The starting design was an antibody Fv modelled against an S1-like domain-containing protein from Verrucomicrobiales.

Target: MFDDPPVRTIATIEKPVGPNLYHAALPNGKIVIAHLSKPLLEEQTTFEAGQQVHVELTPYDFDTARIMRLA

Starting design: VH: QVQLKQSGPGLVQPSQSLSITCTVSGFSLTSYNIHWVRQSPGKGLEWLGVIRDDGRAFYNTPFTSRLSINKDNSKSQVFFKMNSLQSNDTAIYYCARIDPLEGGDFLYWGQGTLVTVSA VL: DILLTQSPVILSVSPGERVSFSCRASQSVENVLHWYQQRTNGSPRLLIKYASVSASGIPSRFSGSGSGTDFTLSINSVESEDIADYYCQQTNEGPYTFGAGTKLELK

The two are predicted to dock like this:
């Protein structure tokens, strides 16, 4: 169950909504809350509106996403 | 507006099954997941599982053998069933939903269903 | 499973004091740590999401900080309405887990 592979896709950053936290649009237009992966947190990475990022979503929670890297 | 209403309280004899219905309004079950959490004196808040918008269910490990979550999208109902209850299953059971525009955490909760497993 | 350890079990404070609640994770949960308030006979109420972001309608006296394994919820000036149990929760990986809670009470 919890060891199912993550869903991977590209999302577009819409705006920051807090420290290390963004609204991002999935390809189908769904807006999700997107947080930084551990490496990006450690690097203090920031993103701007319009940037595309690789994200991971768990199969049991498709309302939130982890940002992996700039696409 | 988003609402989750749960079926009423339950008195359950040991070894029997628990059934709770969570009826939702203000959103479609085809677009959102419904999570289940219970709160007991012995173990506090425990996440039990989730049913996804596509109908797949995921269960916390201790409950995989005795918990099933199903839904009827057209009736806006989620069905929680747990078998083989014992006294330590006495708890308040909640259904809950996140709000993806406000965060990936449980913003909307049902009113709770108190379940008492008599000795 | 990720264990969340909250300390102390009970906080006793006077109105107007600053109070801090601790939550420590057994492994990194990145910033995916949320705080809830639960008053007697109520459902949990979301206060802080993703370590530091206030939920809508939450008074500004509540704030959160931390990342990785160590997280803090703070109330900068406790009011009587803040008397409740406080819980942390991680949703970084399944199964989602909660801390055992800290009770806030008045002296």
């Amino acid at each position: 169950m919890f060891d199912d592979p993550p869903v991977r896709t590209i999302a577009t950053i819409e705006k920051p909504v807090g420290p290390n936290l963004y609204h991002a649009a999935l390809p189908n237009g769904k807006i999700v809350i997107a947080h930084l992966s551990k490496p990006l947190l450690e690097e203090q990475t920031t993103f701007e509106a319009g940037q595309q990022v690789h994200v991971e979503l768990t199969p049991y929670d498709f309302d939130t996403a982890r940002i992996m890297r700039l696409a | 507006q988003v609402q989750l209403k749960q079926s009423g309280p339950g008195l359950v004899q040991p070894s029997q099954s628990l059934s709770i219905t969570c009826t939702v309004s203000g959103f479609s079950l085809t677009s959102y997941n419904i999570h289940w959490v219970r709160q007991s004196p012995g173990k506090g808040l425990e996440w039990l599982g989730v049913i996804r918008d596509d109908g797949r269910a995921f269960y916390n490990t201790p409950f995989t053998s005795r918990l099933s979550i199903n839904k009827d999208n057209s009736k806006s109902q989620v069905f929680f069933k747990m078998n083989s209850l014992q006294s330590n299953d006495t708890a308040i059971y909640y259904c809950a939903r996140i709000d993806p525009l406000e965060g990936g955490d449980f913003l909307y909760w049902g009113q709770g269903t108190l379940v008492t497993v008599s000795a | 499973d990720i264990l969340l350890t909250q300390s102390p079990v009970i906080l006793s404070v006077s109105p107007g004091e600053r109070v801090s609640f601790s939550c420590r994770a057994s492994q990194s949960v990145e910033n995916v740590l949320h705080w809830y308030q639960q008053r007697t006979n109520g459902s949990p109420r979301l206060l802080i999401k993703y370590a530091s972001v206030s939920a809508s309608g939450i008074p500004s006296r509540f704030s959160g900080s931390g990342s990785g394994t160590d997280f803090t919820l703070s109330i900068n000036s406790v009011e009587s309405e803040d008397i409740a149990d406080y819980y942390c929760q991680q949703t970084n990986e399944g199964p989602y887990t909660f801390g055992a809670g800290t009770k806030l009470e008045l002296k």

All structures and binding outcomes described here were computed, not measured. Residues are numbered sequentially along each chain.

Heavy Arg52 and Phe58 and light Gly94 and Tyr96 gathered around the target's Pro59–Asp61 loop, while CDR-H3 reached target His23, Ile31 and Asp63. Light Tyr50 lay against target Leu21, Ile33 and His35. Target Arg66 formed a salt bridge with light Glu30 and hydrogen-bonded to light Asn92.

## Mutant 1: heavy 32 and light 50

Heavy Tyr32Trp + light Tyr50Trp gave a poorer predicted binder than the starting design. Light Tyr50 had covered target Leu21, Ile33 and His35, whereas heavy Tyr32 had made no stable contact. The mutant could not be placed reliably, so its contacts and the role of each tryptophan remained uncertain.

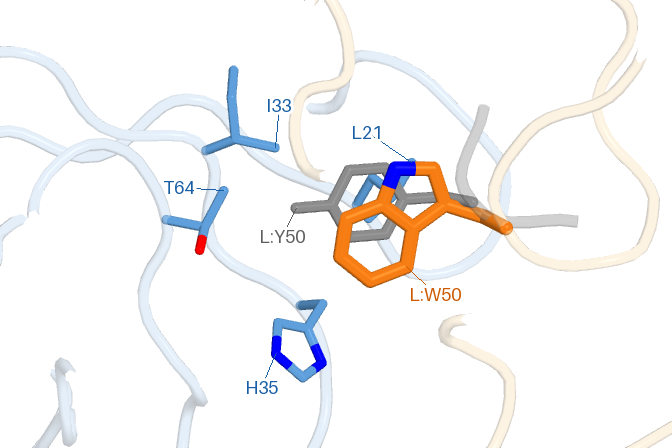
Light Tyr50Trp is shown with target Leu21, Ile33, His35 and Thr64, with the old side chain gray, the new one orange and target residues blue. The close-ups each come from a single predicted structure, whose polar contacts are dashed; some don't hold up in repeat predictions, and the text doesn't count them.

## Mutant 2: light 32 and 92

With light Val32His + Asn92Tyr, predicted affinity fell sharply. The valine had rested against target His35, and the asparagine had hydrogen-bonded to target Arg66 through both backbone and side chain. Larger rings may have crowded these sites, but no dependable model of the complex emerged to confirm it.

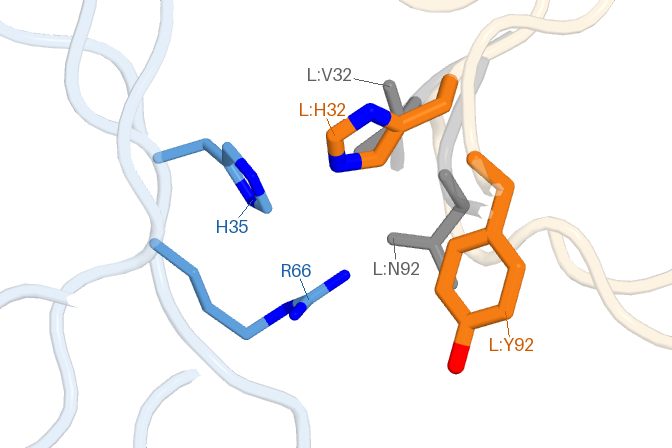
Light Val32His + Asn92Tyr is shown with target His35 and Arg66.

## Mutant 3: light 31

Light Asn31Gln was favored by the calculation. Asparagine had only grazed the target around Pro19, whereas glutamine hydrogen-bonded to that residue's backbone. The extra methylene probably brought the same amide chemistry within reach of the carbonyl. This mutant became the parent sequence, on which further substitutions were made.

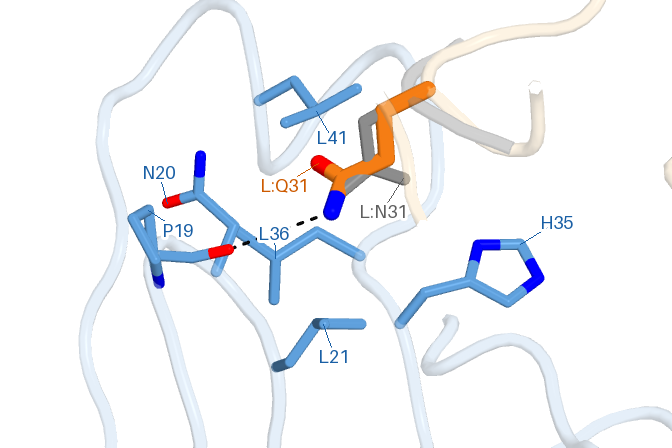
Light Asn31Gln appears among target Pro19, Asn20, Leu21 and His35.

## Mutant 4: light 50 and 95

Light Tyr50Ile + Pro95Ile left predicted affinity about the same. Light Ile50 kept target Leu21 and Ile33 but lost His35, and light Ile95 gave up the proline's contact with target Phe2. Elsewhere, heavy Asn33 and His35 gained hydrogen bonds to target Asp61, perhaps offsetting the losses. Neither substitution was kept.

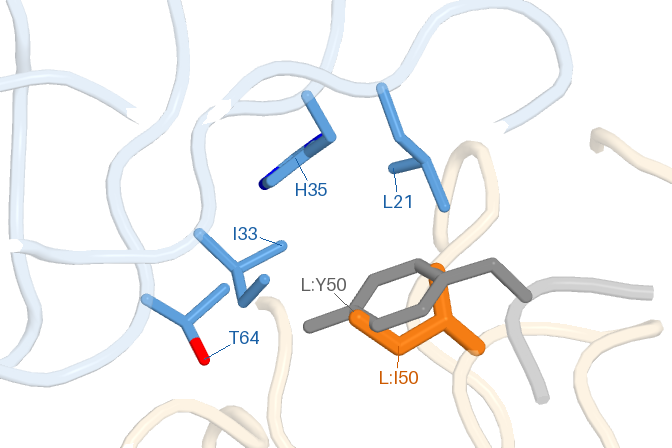
Light Tyr50Ile is shown with target Leu21, Ile33, His35 and Thr64.

## Mutant 5: light 30 and 53

The modelled interaction was essentially unchanged by light Glu30Asp + Val53Ile. The shorter acid lost the salt bridge to target Arg66, and light Gln31 lost its hydrogen bond. Isoleucine settled against target Gly18, Pro19 and Leu21, which valine had only skimmed, and may have compensated. The parent sequence stood.

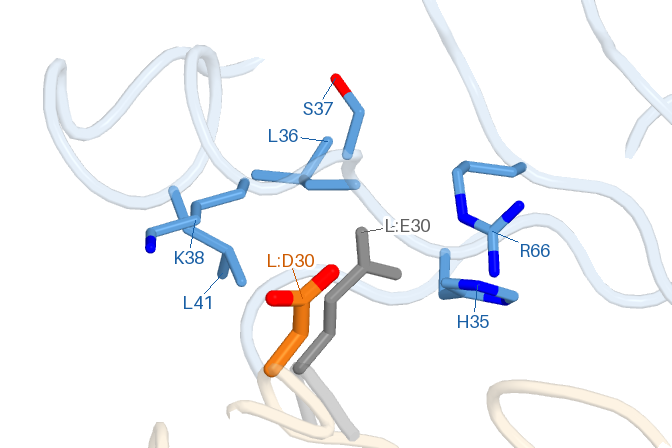
Light Glu30Asp appears beside target Ser37, Lys38, Leu41 and Arg66.

## Mutant 6: heavy 101 and light 30

Predicted affinity rose with heavy Leu101Val + light Glu30Leu, and both were carried forward. Light Leu30 gave up the salt bridge to target Arg66 but stayed against Ser37, Lys38 and Leu41, where a leucine and the aliphatic stem of a lysine could suit a nonpolar partner. Heavy Val101 kept contact with target Ile31, and its backbone regained the starting design's hydrogen bond to target His23. Either substitution could have supplied the gain.

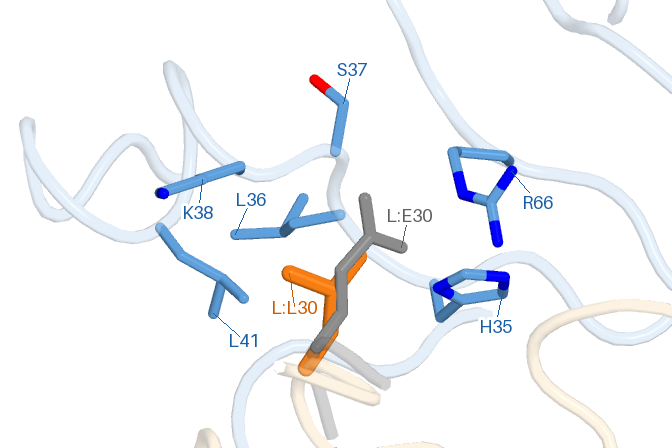
Light Glu30Leu appears beside target Ser37, Lys38, Leu41 and Arg66.

## Mutant 7: light 96

Light Tyr96Trp improved the modelled interface and joined the parent sequence. Tyrosine had touched target Tyr60 and hydrogen-bonded to Asp61; tryptophan lay against both. Its broader ring apparently outweighed the loss of that bond and of heavy Arg52's packing against target Pro59 and Tyr60.

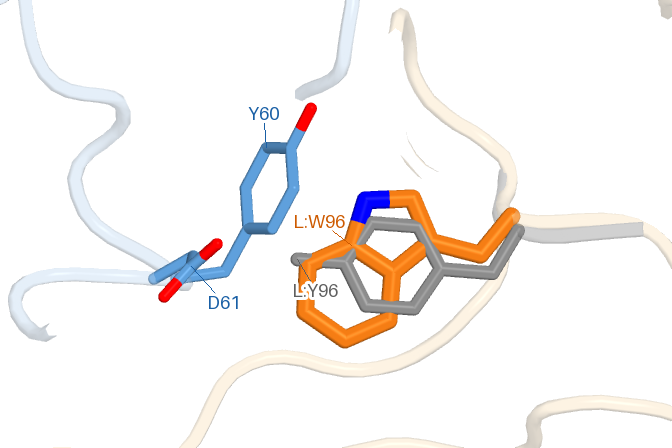
Light Tyr96Trp is shown with target Tyr60 and Asp61.

## Mutant 8: heavy 58 and 101

Heavy Phe58Gly + Val101Phe was strongly disfavored by the calculation. Heavy Phe58 had spanned target Met1, Pro59 and Tyr60, but glycine left only a faint contact with Met1. Heavy Phe101 met target Ile31 without the valine's backbone hydrogen bond to His23. Both changes may have contributed.

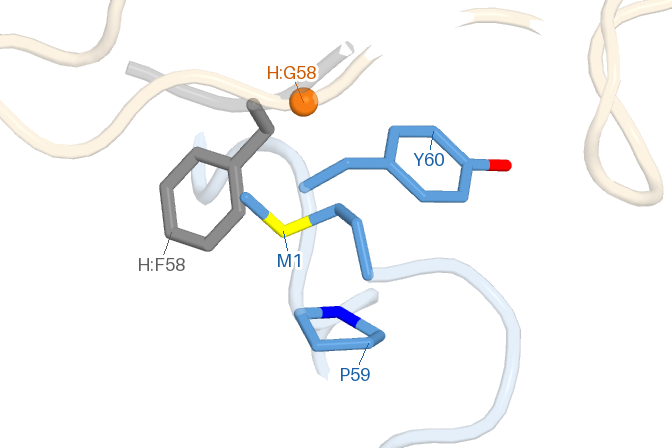
Heavy Phe58Gly is shown with target Met1, Pro59 and Tyr60.

## Mutant 9: heavy 58

Heavy Phe58Val alone weakened the modelled interaction. Valine still reached target Tyr60, but no longer Met1 or Pro59. New hydrogen bonds from heavy Asn33 and His35 to target Asp61 did not make up the difference, suggesting that the ring's coverage of this nonpolar patch mattered more.

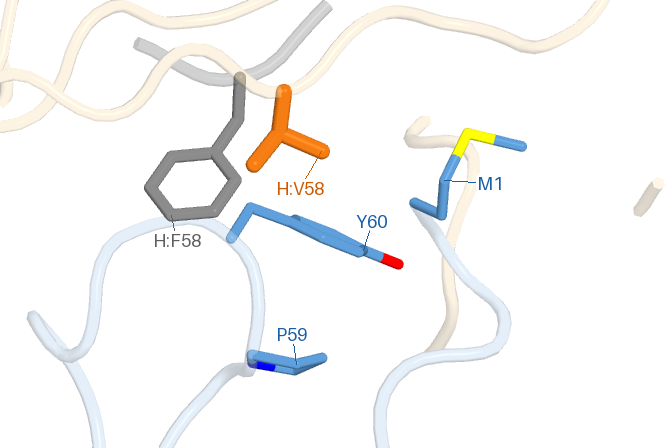
Heavy Phe58Val appears beside target Met1, Pro59 and Tyr60.

## Mutant 10: heavy 52 and light 52

Heavy Arg52Trp + light Ser52Tyr produced a much poorer predicted binder. Tryptophan kept contact with target Phe62 and added Tyr60, but hydrogen-bonded to the backbone of Tyr60 instead of Pro59. The new tyrosine leaned on target Pro19. Meanwhile, heavy Phe58 lost target Pro59 and Tyr60. The indole may have displaced it, although the substitutions were not tested separately.

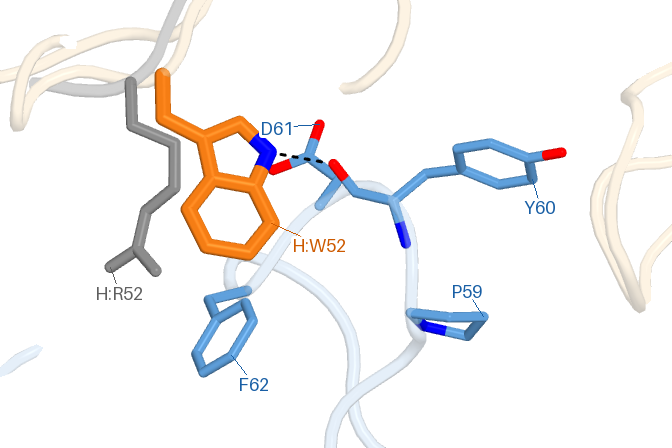
Heavy Arg52Trp is shown with target Pro59, Tyr60, Asp61 and Phe62.

## Mutant 11: light 30 and 50

With light Leu30Phe + Tyr50Phe, the modelled interface deteriorated markedly. Light Phe30 left target Leu41 and met His35, Ser37 and Arg66, while light Phe50 exchanged target His35 for Ile33. Light Asn92 lost its backbone hydrogen bond to target Arg66, and heavy Asp99 came near the like-charged target Asp63. An unfavorable shift of the interface seemed plausible, though neither substitution could be singled out.

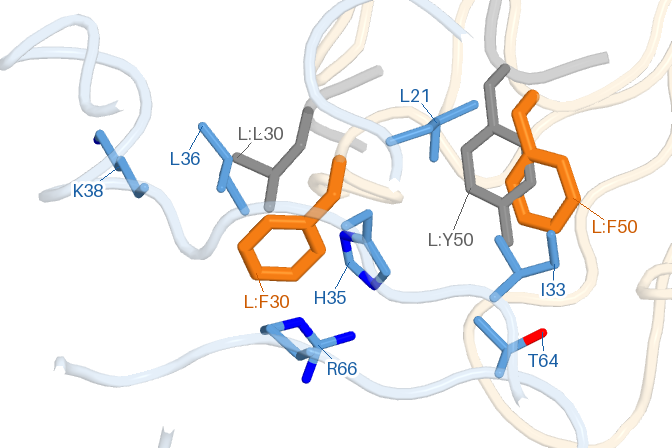
Light Leu30Phe + Tyr50Phe appears among target Leu21, Ile33, His35, Lys38 and Arg66.

## Mutant 12: light 52

Light Ser52Thr made no appreciable difference to predicted affinity and was not retained. Both side chains merely brushed target Pro19, so the added methyl group presumably had little to engage.

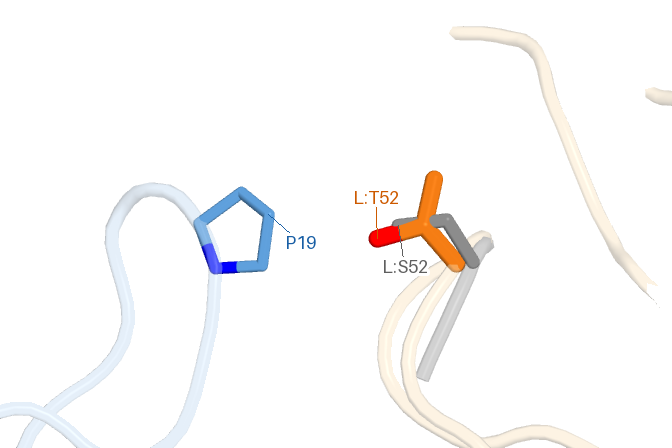
Light Ser52Thr is shown with target Pro19.

## Mutant 13: heavy 32 and light 49

Heavy Tyr32Asn + light Lys49Ser strengthened the modelled interaction, and the mutant became the parent sequence. Neither position contacted the target consistently before or after, so direct contacts did not explain the gain. Elsewhere, heavy Pro100 reached target Ile33 and light Tyr50 hydrogen-bonded to target Thr64, while heavy Val101 lost its bond to target His23. The smaller side chains may have let neighboring loops settle differently.

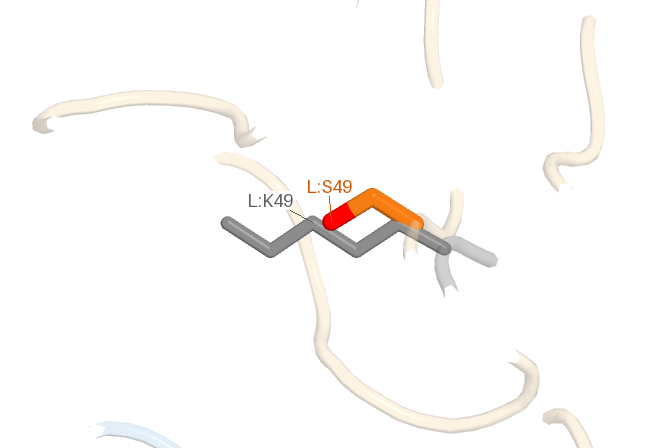
Light Lys49Ser is shown with no target residue close enough to be drawn.

## Mutant 14: heavy 59

Heavy Tyr59Arg was neither favored nor disfavored by the calculation, and the parent sequence was kept. Tyrosine and arginine each made only glancing contact with target Met1, which probably explained the indifference to such different chemistry.

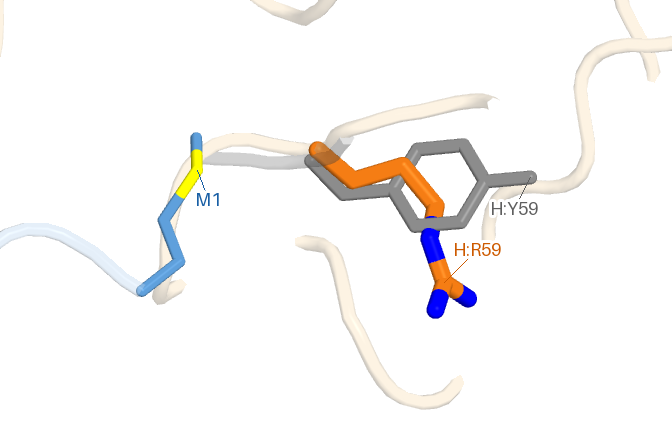
Heavy Tyr59Arg appears beside target Met1.

## Mutant 15: heavy 58

With heavy Phe58Pro, predicted affinity fell. Like valine, proline kept target Tyr60 but lost Met1 and Pro59, again suggesting that a compact side chain could not span the patch. The hydrogen bonds from heavy Asn33 to target Asp63 and from light Tyr50 to target Thr64 also disappeared. Phenylalanine was retained.

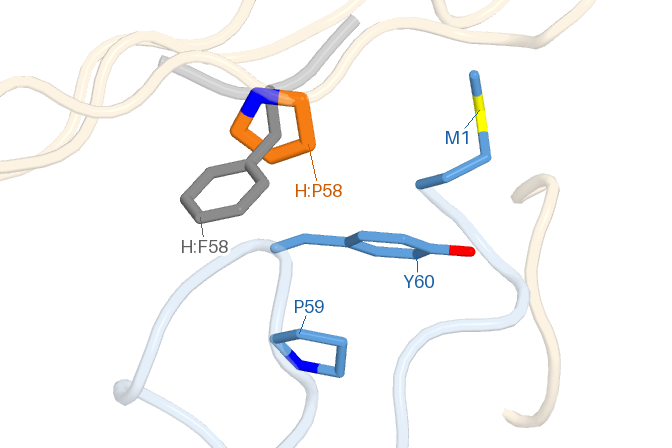
Heavy Phe58Pro is shown with target Met1, Pro59 and Tyr60.

## The resulting design

Mutant 13 was the best design overall, a far better predicted binder than the start, with a confidently modelled interface. It carried heavy Tyr32Asn + Leu101Val and light Glu30Leu + Asn31Gln + Lys49Ser + Tyr96Trp.

Final design: VH: QVQLKQSGPGLVQPSQSLSITCTVSGFSLTSNNIHWVRQSPGKGLEWLGVIRDDGRAFYNTPFTSRLSINKDNSKSQVFFKMNSLQSNDTAIYYCARIDPVEGGDFLYWGQGTLVTVSA VL: DILLTQSPVILSVSPGERVSFSCRASQSVLQVLHWYQQRTNGSPRLLISYASVSASGIPSRFSGSGSGTDFTLSINSVESEDIADYYCQQTNEGPWTFGAGTKLELK

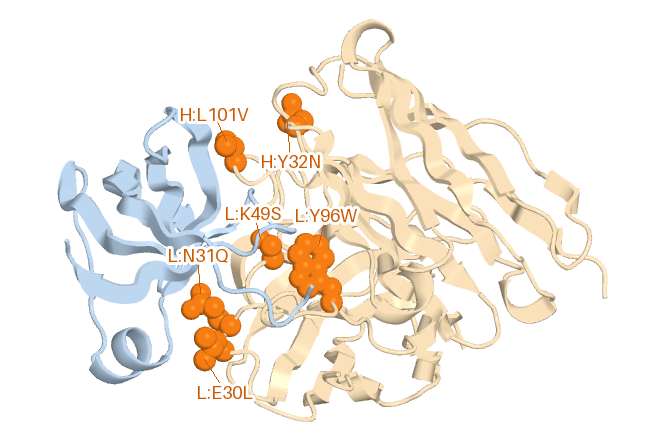
The final complex is shown with the target pale blue, the binder pale orange and side chains that differ from the start as orange spheres.

The predictions favored broad aromatic side chains around the target's Pro59–Asp61 loop, with phenylalanine at heavy 58 and tryptophan at light 96. They also favored glutamine at light 31, long enough to reach the backbone of target Pro19. Each of these preferences was supported by a substitution made alone.

Paired substitutions pointed less certainly to leucine at light 30, beside target Lys38 and Leu41, where the salt bridge to Arg66 proved dispensable. They likewise supported valine at heavy 101 and small polar residues at heavy 32 and light 49, outside the contact surface. The favored interface kept heavy Arg52 bonded to target Pro59, light Asn92 bonded to target Arg66, and light Tyr50 across target Leu21, Ile33 and His35, although isoleucine was tolerated there in one pairing.

The calculation disfavored shrinking heavy Phe58, as well as every pair that introduced a larger aromatic residue at heavy 32, 52 or 101 or light 30, 32, 50, 52 or 92. Added aromatic bulk was predicted to help only at light 96, against target Tyr60 and Asp61.